Interviewer: What is the target, and where does the antibody sit?

Designer: It is CopC, a periplasmic copper homeostasis protein from Oxalobacteraceae. The antibody Fv covers strands and neighbouring loops rich in charged side chains. All structures and binding effects here are computed, not measured.

Interviewer: The target sequence is: MKTKNIASALALGIGALASAGAHAHAKIEVAEPKANSELAAAPKVISLQFNERLEPAFSKIELFDGKEATIKLPKAAVDKTDPKKMTAQLPSLRAGQYLVRWTAMTRDGHKVKGDYRFKVK

The starting antibody, our first template, is: VH: QVQLVQSGAEVKKPGASVKVSCKASGYNFTLYNMNWVRQAPRQGLEWMGMIDAEDGEKRYAQKFKDRVTMTRDTSTSTVYMELSSLRSEDTAVYYCARDEYFYNAQGFQYWGQGTLVTVSS VL: DIVMTQTPLSLSVTPGQPASISCRSSESLYHSVYGQLLYWYLHKPGQPPQLLIYLASNRFSGVPDRFSGSGSGTDFTLKISRVEAEDVGVYYCMQSHDETPTFGGGTKVEIK

The two are predicted to dock like this:
Amino acid sequence: MKTKNIASALALGIGALASAGAHAHAKIEVAEPKANSELAAAPKVISLQFNERLEPAFSKIELFDGKEATIKLPKAAVDKTDPKKMTAQLPSLRAGQYLVRWTAMTRDGHKVKGDYRFKVK
Amino acid sequence: QVQLVQSGAEVKKPGASVKVSCKASGYNFTLYNMNWVRQAPRQGLEWMGMIDAEDGEKRYAQKFKDRVTMTRDTSTSTVYMELSSLRSEDTAVYYCARDEYFYNAQGFQYWGQGTLVTVSS
Amino acid sequence: DIVMTQTPLSLSVTPGQPASISCRSSESLYHSVYGQLLYWYLHKPGQPPQLLIYLASNRFSGVPDRFSGSGSGTDFTLKISRVEAEDVGVYYCMQSHDETPTFGGGTKVEIK
């Protein structure tokens, strides 16, 4: 038992029927750089947009190079005016393949992970 | 080079359990999910579930969720699938398969060689 | 679960001739970040399945260019422009649009 029932049902005090079937996971809606893109210039930021509000403490963006080695990034920032969006500033990237791994924690406690790749020419 | 090596064939009686291993090499084990897919004789491919190699989170197909347990050992880069309360219809070849991208974006790019499990009285 | 329907169930093809396999899903497979979450596999006798096409239209590394995938939404097609003896096996489509991947029933391809 976890996930989908805690936050939404209790906040309003209206005869909340805990619903096991209303399990909404965060879903990524927009990624910049775009998934599977080949970029002529190295991007300076990763920007991810989700369908739900993010919890900053447990949401993160990680980057790996083509040898799957970690590229250290500053901590991702959840936008205060758009809490469905998080960004991470990038160091100067060389030409090569990159793997972005993201973790999205929603305010109702669900954690979802995903990844995608892009290439710098 | 990515390689997934599974444990050998097994013969079991109805009601027993089987534990199949899948040892991974040639990549960063914790960056990917490991999936289990089976094929019974004269049947199609059937997804059984997956485990996140990093944190051990699991997702099981509804059909198997009461009988399957997936685990991993990061120190040996090995995942395990245990299926309990075996029946004759569980006779199948069992495959481990790695996602290329984390969480639902990829296909299964690399597969183990398969493990035949025969359940007979 | 999303139901994947393949047609035909089998094909018998003269070497060098084209083949076409259809896959239809019960729900749209479109994802705004990834595109069409549809995959094609070939399962040859005595071997594990192998990925041919990912995200509906992209050939996996090492897959010959006679294989091509197309389609969107709920209707997808795998084409083999000139079937060779090594292409014999069962072809499966798979979706990963929801949290429970599902496969089509398979299409057996044989040389006649």
């Amino acid at each position: 038992m976890k996930t989908k029932n805690i936050a939404s049902a209790l906040a309003l005090g209206i005869g909340a029927l805990a619903s096991a079937g209303a399990h909404a996971h965060a879903k990524i809606e927009v990624a910049e750089p775009k998934a599977n893109s080949e970029l002529a210039a190295a991007p300076k930021v990763i920007s991810l947009q989700f369908n739900e509000r993010l919890e900053p403490a447990f949401s993160k963006i990680e980057l790996f190079d083509g040898k799957e080695a970690t590229i250290k990034l500053p901590k991702a920032a959840v936008d205060k005016t758009d809490p469905k969006k998080m960004t991470a500033q990038l160091p100067s990237l060389r030409a090569g393949q990159y793997l972005v791994r993201w973790t999205a924690m929603t305010r109702d406690g669900h954690k979802v992970k995903g990844d995608y790749r892009f290439k710098v020419k | 080079q990515v390689q997934l090596v599974q444990s050998g064939a097994e013969v079991k009686k109805p009601g027993a359990s089987v534990k199949v291993s899948c040892k991974a090499s040639g990549y960063n084990f914790t960056l990917y999910n490991m999936n289990w897919v089976r094929q019974a004789p004269r049947q199609g491919l059937e997804w059984m579930g997956m485990i996140d190699a990093e944190d051990g989170e699991k997702r099981y197909a509804q059909k198997f969720k009461d009988r399957v347990t997936m685990t991993r050992d990061t120190s040996t880069s090995t995942v395990y699938m245990e299926l309990s309360s075996l029946r004759s219809e569980d006779t199948a070849v069992y495959y481990c398969a790695r996602d290329e991208y984390f969480y639902n974006a990829q296909g299964f790019q690399y597969w183990g060689q398969g493990t035949l499990v025969t359940v007979s009285s | 679960d999303i139901v994947m329907t393949q047609t035909p169930l089998s094909l018998s093809v003269t070497p060098g001739q084209p083949a076409s396999i259809s896959c239809r899903s019960s729900e749209s497979l479109y994802h705004s970040v990834y595109g069409q979450l549809l995959y094609w596999y070939l399962h040859k006798p005595g071997q594990p399945p192998q990925l041919l096409i990912y995200l509906a239209s992209n050939r996996f590394s090492g897959v010959p260019d006679r294989f091509s995938g197309s389609g969107s939404g709920t209707d997808f097609t795998l084409k083999i422009s000139r079937v060779e003896a090594e292409d014999v096996g069962v072809y499966y489509c798979m979706q990963s649009h929801d949290e429970t991947p599902t496969f089509g029933g398979g299409t057996k391809v044989e040389i006649k």

Numbering runs sequentially along each chain. What does heavy-chain T30→Y do in CDR-H1?

Designer: Computed binding stays level. Threonine's backbone hydrogen-bonds to target R101, whereas tyrosine only grazes that residue in a shifted pose. The bond appears dispensable, and the template stays.

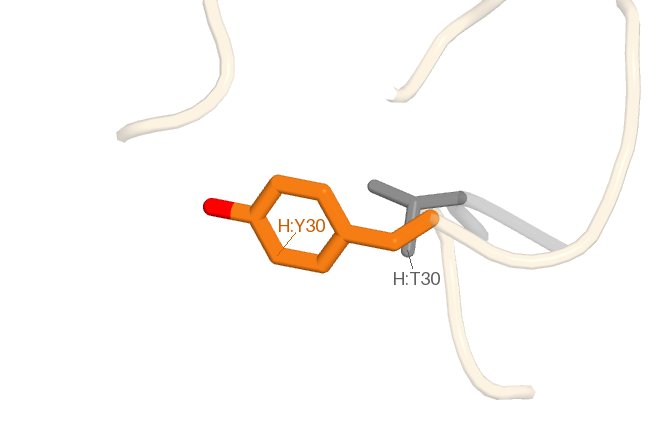
Heavy-chain T30→Y is shown with the old side chain gray and the new orange, while target residues, blue in other close-ups, are too distant to appear. Dashes in these pictures mark polar contacts in a single prediction; the text counts only contacts that most of the models share.

Interviewer: And heavy-chain D52→F + F102→D, in CDR-H2 and CDR-H3?

Designer: Computed binding is about the same. Position 52 trades its salt bridge to target K113 for packing, and position 102 loses its hold on target K113 through D115. As the pose shifts, heavy-chain E57 replaces heavy-chain E54 in pairing with that lysine, perhaps cushioning the losses.

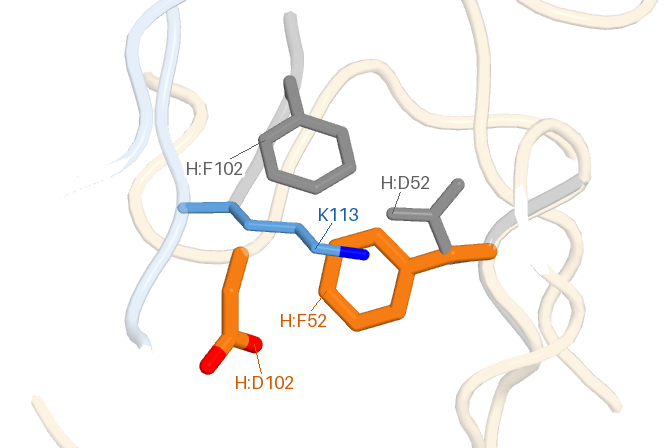
Heavy-chain D52→F + F102→D appear near target K113, with the old binder overlaid on the new pose.

Interviewer: What about heavy-chain Y101→R, in CDR-H3?

Designer: Computed binding goes up, and this becomes the template. Tyrosine rests against target D115. In a shifted pose, arginine lies along target R101, K113, G114 and D115 and hydrogen-bonds to the target W102 backbone. That reach probably outweighs repulsion from the nearby positive charges.

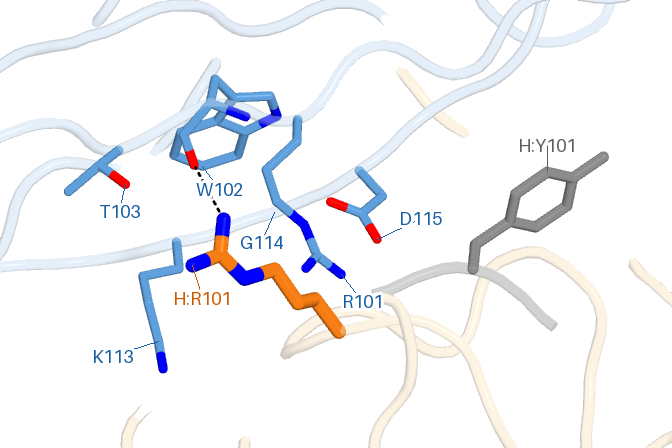
Heavy-chain Y101→R is overlaid beside target R101, W102, K113 and D115.

Interviewer: Suppose that template takes heavy-chain Y32→T + R101→E?

Designer: Computed binding goes down. In CDR-H1, threonine loses tyrosine's hydrogen bonds to target E68 and R117. The pose moves, and glutamate forms a salt bridge with target R117 but lacks arginine's bond to target W102. Either substitution could be responsible.

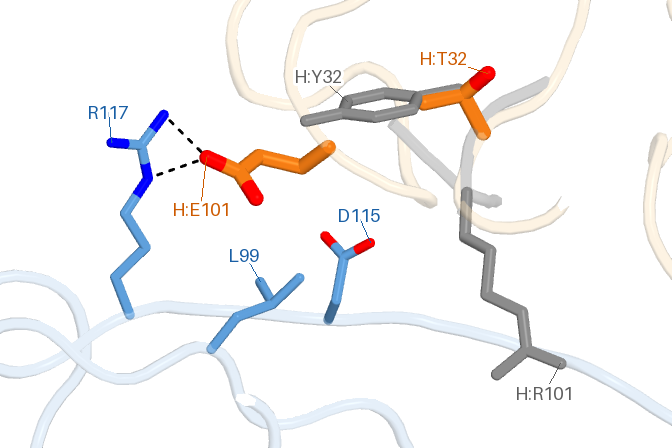
Heavy-chain Y32→T + R101→E are overlaid near target L99, D115 and R117.

Interviewer: How does light-chain S32→W fare, in CDR-L1?

Designer: It sends computed binding down. Serine's hydrogen bond to the target E29 backbone gives way to packing against target L12, I28 and E29. The pose shifts and heavy-chain R101 loses its bond to target W102, so the bulky ring may disturb the fit elsewhere.

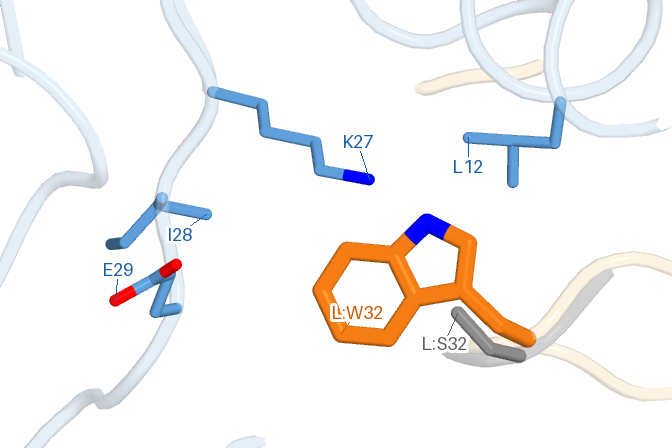
Light-chain S32→W is overlaid beside target L12, K27, I28 and E29.

Interviewer: And heavy-chain E54→Y + light-chain Y34→F?

Designer: With this pair, computed binding goes down. CDR-H2 loses glutamate's salt bridge to target R101. In CDR-L1, phenylalanine lacks the hydroxyl that can bond to the target D115 backbone, and it leans on target A35 instead. The costs cannot be separated.

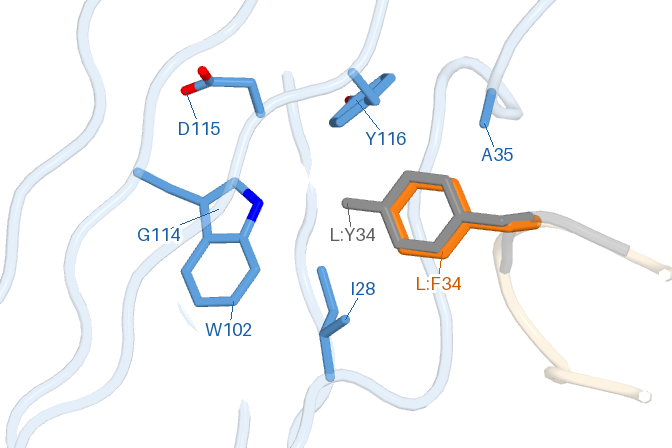
Light-chain Y34→F is shown among target A35, D115 and Y116.

Interviewer: What happens with heavy-chain R101→D alone?

Designer: Computed binding goes down. Aspartate gives up arginine's broad packing and its bond to target W102, and places a negative charge beside target D115. Both short reach and charge probably count against it.

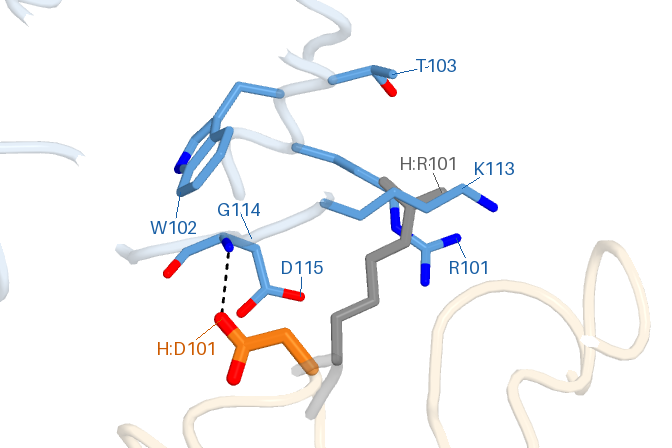
Heavy-chain R101→D appears with target W102, K113, G114 and D115.

Interviewer: What about heavy-chain L31→I + D52→Q?

Designer: That design takes computed binding down. Isoleucine still touches target F64 and E68 but loses leucine's contact with target R101. Glutamine offers target K113 a hydrogen bond in place of a salt bridge. Altered branching, lost charge or both may matter.

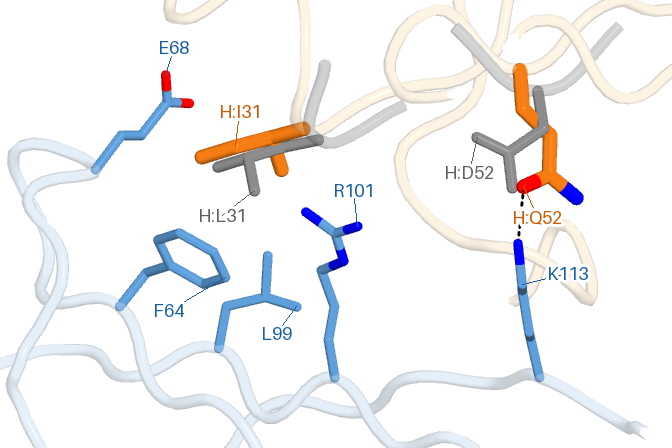
Heavy-chain L31→I + D52→Q are shown with target F64, E68, R101 and K113.

Interviewer: And heavy-chain N28→R + light-chain T100→Q?

Designer: Computed binding goes up, and both enter the template. In CDR-H1, arginine keeps asparagine's bonds to target E68 while reaching target F64 and hydrogen-bonding to target T70. Light-chain position 100, in CDR-L3, makes no lasting target contact either way. Arginine is the likelier contributor, though no design isolates it.

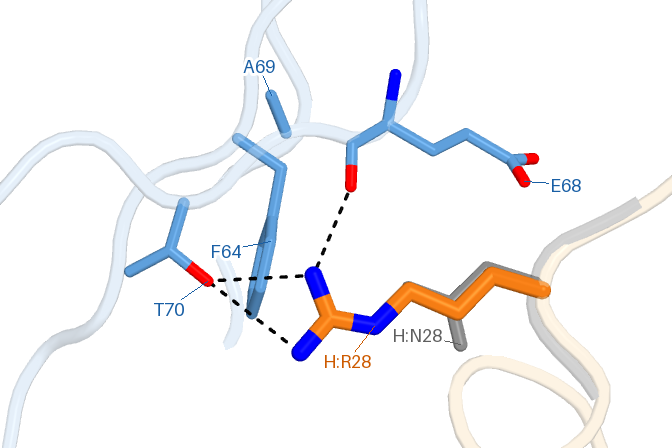
Heavy-chain N28→R lies beside target F64, E68, A69 and T70.

Interviewer: What do heavy-chain D99→S + F102→S do in CDR-H3?

Designer: They bring computed binding up, giving a new template. At 102, phenylalanine's packing against target K113 is replaced by serine nestling against target G114, its backbone bonded to target D115. Position 99 has no stable target contact before or after, so any contribution from it is presumably indirect.

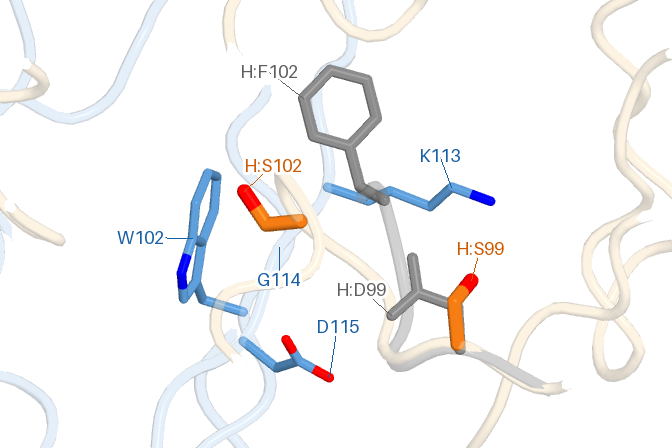
Heavy-chain D99→S + F102→S appear with target K113, G114 and D115.

Interviewer: How about heavy-chain Y27→N + light-chain Y34→S?

Designer: Computed binding goes down. Heavy-chain position 27 only brushes target E68 in either form. Serine loses the light-chain tyrosine's packing against target A35 and its bond to the target D115 backbone, which seems the likelier cause.

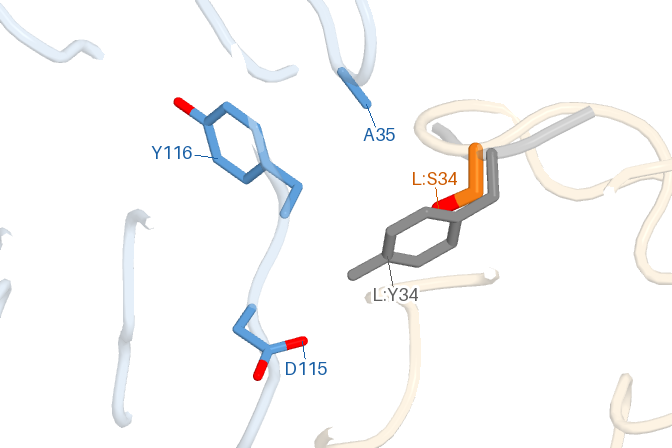
Light-chain Y34→S is shown near target A35, D115 and Y116.

Interviewer: And heavy-chain R101→K + light-chain S32→P?

Designer: Computed binding holds steady, so the template stays. Lysine keeps the backbone bond to target D115 but loses arginine's packing and its bond to target W102. Proline loses serine's bond to target E29. The contacts do not explain why this is tolerated.

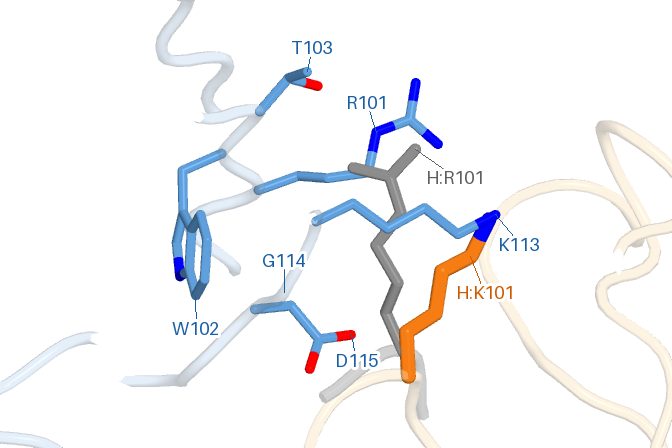
Heavy-chain R101→K appears beside target R101, W102 and D115.

Interviewer: What about heavy-chain R28→N + R101→N?

Designer: Here computed binding goes down. Position 28 lets go of target F64 and T70. Position 101 hydrogen-bonds to target R101 instead of W102, and neighbouring heavy-chain S102 loses its contacts. Shortening either arginine could explain the drop.

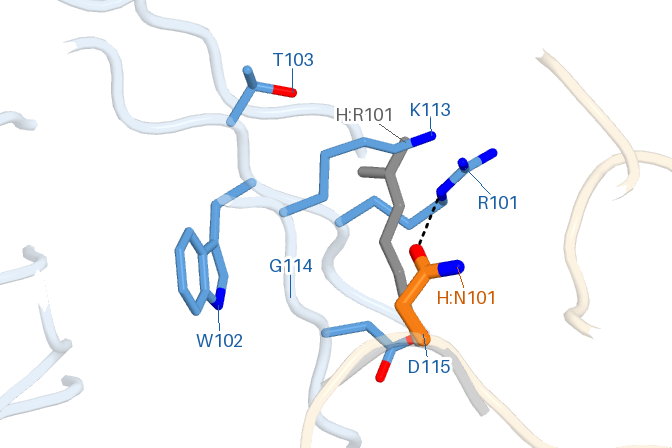
Heavy-chain R101→N is shown with target R101, W102, G114 and D115.

Interviewer: And heavy-chain E57→D + light-chain S32→N?

Designer: Computed binding hardly moves, and neither is kept. Aspartate preserves the salt bridge to target K113, while asparagine preserves the bond to the target E29 backbone and adds some packing. Similar chemistry seems to do the same job.

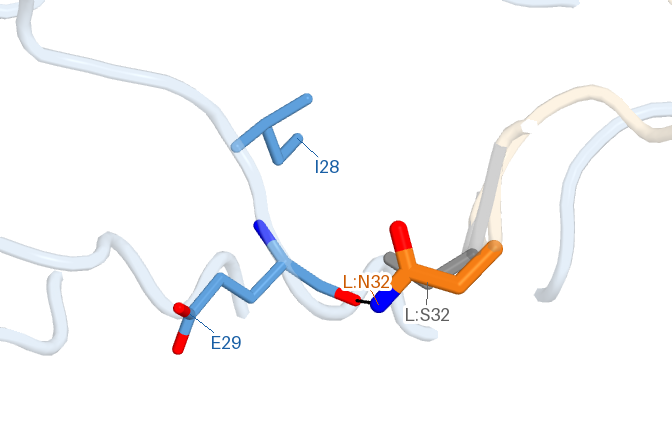
Light-chain S32→N sits beside target I28 and E29.

Interviewer: What comes of heavy-chain S102→G + light-chain S32→K?

Designer: Computed binding is essentially unchanged, and the template stands. Glycine loses serine's packing against target G114 and its bond to target D115. Lysine exchanges the bond to the target E29 backbone for a salt bridge with that residue. Gains and losses may cancel.

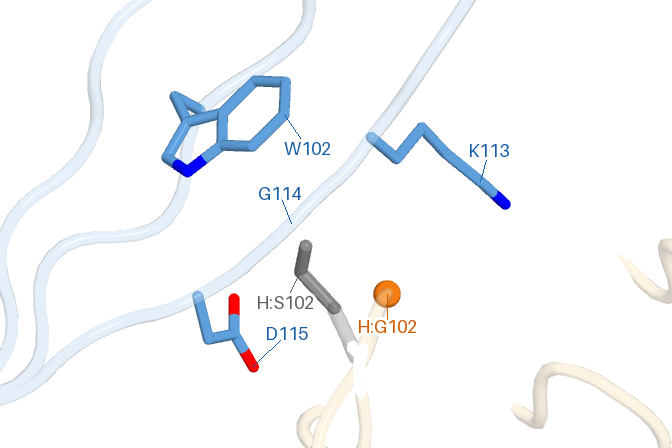
Heavy-chain S102→G appears near target K113, G114 and D115.

Interviewer: And heavy-chain R28→N + S102→F?

Designer: Computed binding goes down. Asparagine keeps contact with target E68 but not F64 or T70, and phenylalanine touches target G114 without serine's backbone bond to target D115. Since both restore starting residues, at least one of the template's substitutions at these positions appears to matter.

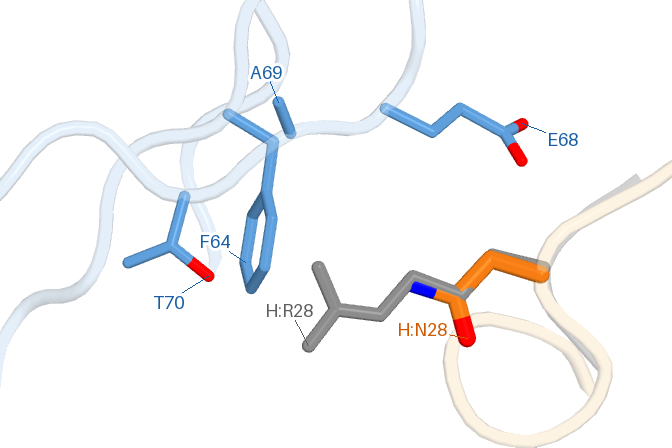
Heavy-chain R28→N is shown with target F64, E68 and T70.

Interviewer: Which design is best overall?

Designer: The one carrying heavy-chain N28→R + D99→S + Y101→R + F102→S and light-chain T100→Q, whose computed binding is far above the start's. Its sequence is: VH: QVQLVQSGAEVKKPGASVKVSCKASGYRFTLYNMNWVRQAPRQGLEWMGMIDAEDGEKRYAQKFKDRVTMTRDTSTSTVYMELSSLRSEDTAVYYCARSERSYNAQGFQYWGQGTLVTVSS VL: DIVMTQTPLSLSVTPGQPASISCRSSESLYHSVYGQLLYWYLHKPGQPPQLLIYLASNRFSGVPDRFSGSGSGTDFTLKISRVEAEDVGVYYCMQSHDEQPTFGGGTKVEIK

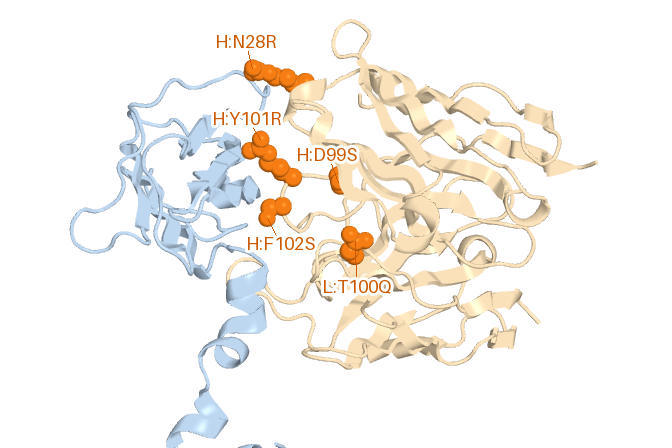
The final complex shows the target in pale blue and the binder in pale orange, with side chains that differ from the start as orange spheres.

Interviewer: So what does this target want from a binder?

Designer: The predictions favor a long, positive side chain at heavy-chain 101, where arginine spans target W102 and K113 through D115. On evidence from paired substitutions, they also favor arginine at heavy-chain 28, reaching target F64 and T70, and a small residue at heavy-chain 102.

Around these, the favored design keeps heavy-chain L31 against target F64, acidic CDR-H2 residues facing target R101 and K113, and hydrogen-bonding tyrosines at heavy-chain 32 and light-chain 34. Light-chain 32 appears to accept several side chains, but tryptophan lowers computed binding. The predictions also argue against an acidic residue at heavy-chain 101, and against designs that give up either tyrosine's hydrogen bonds.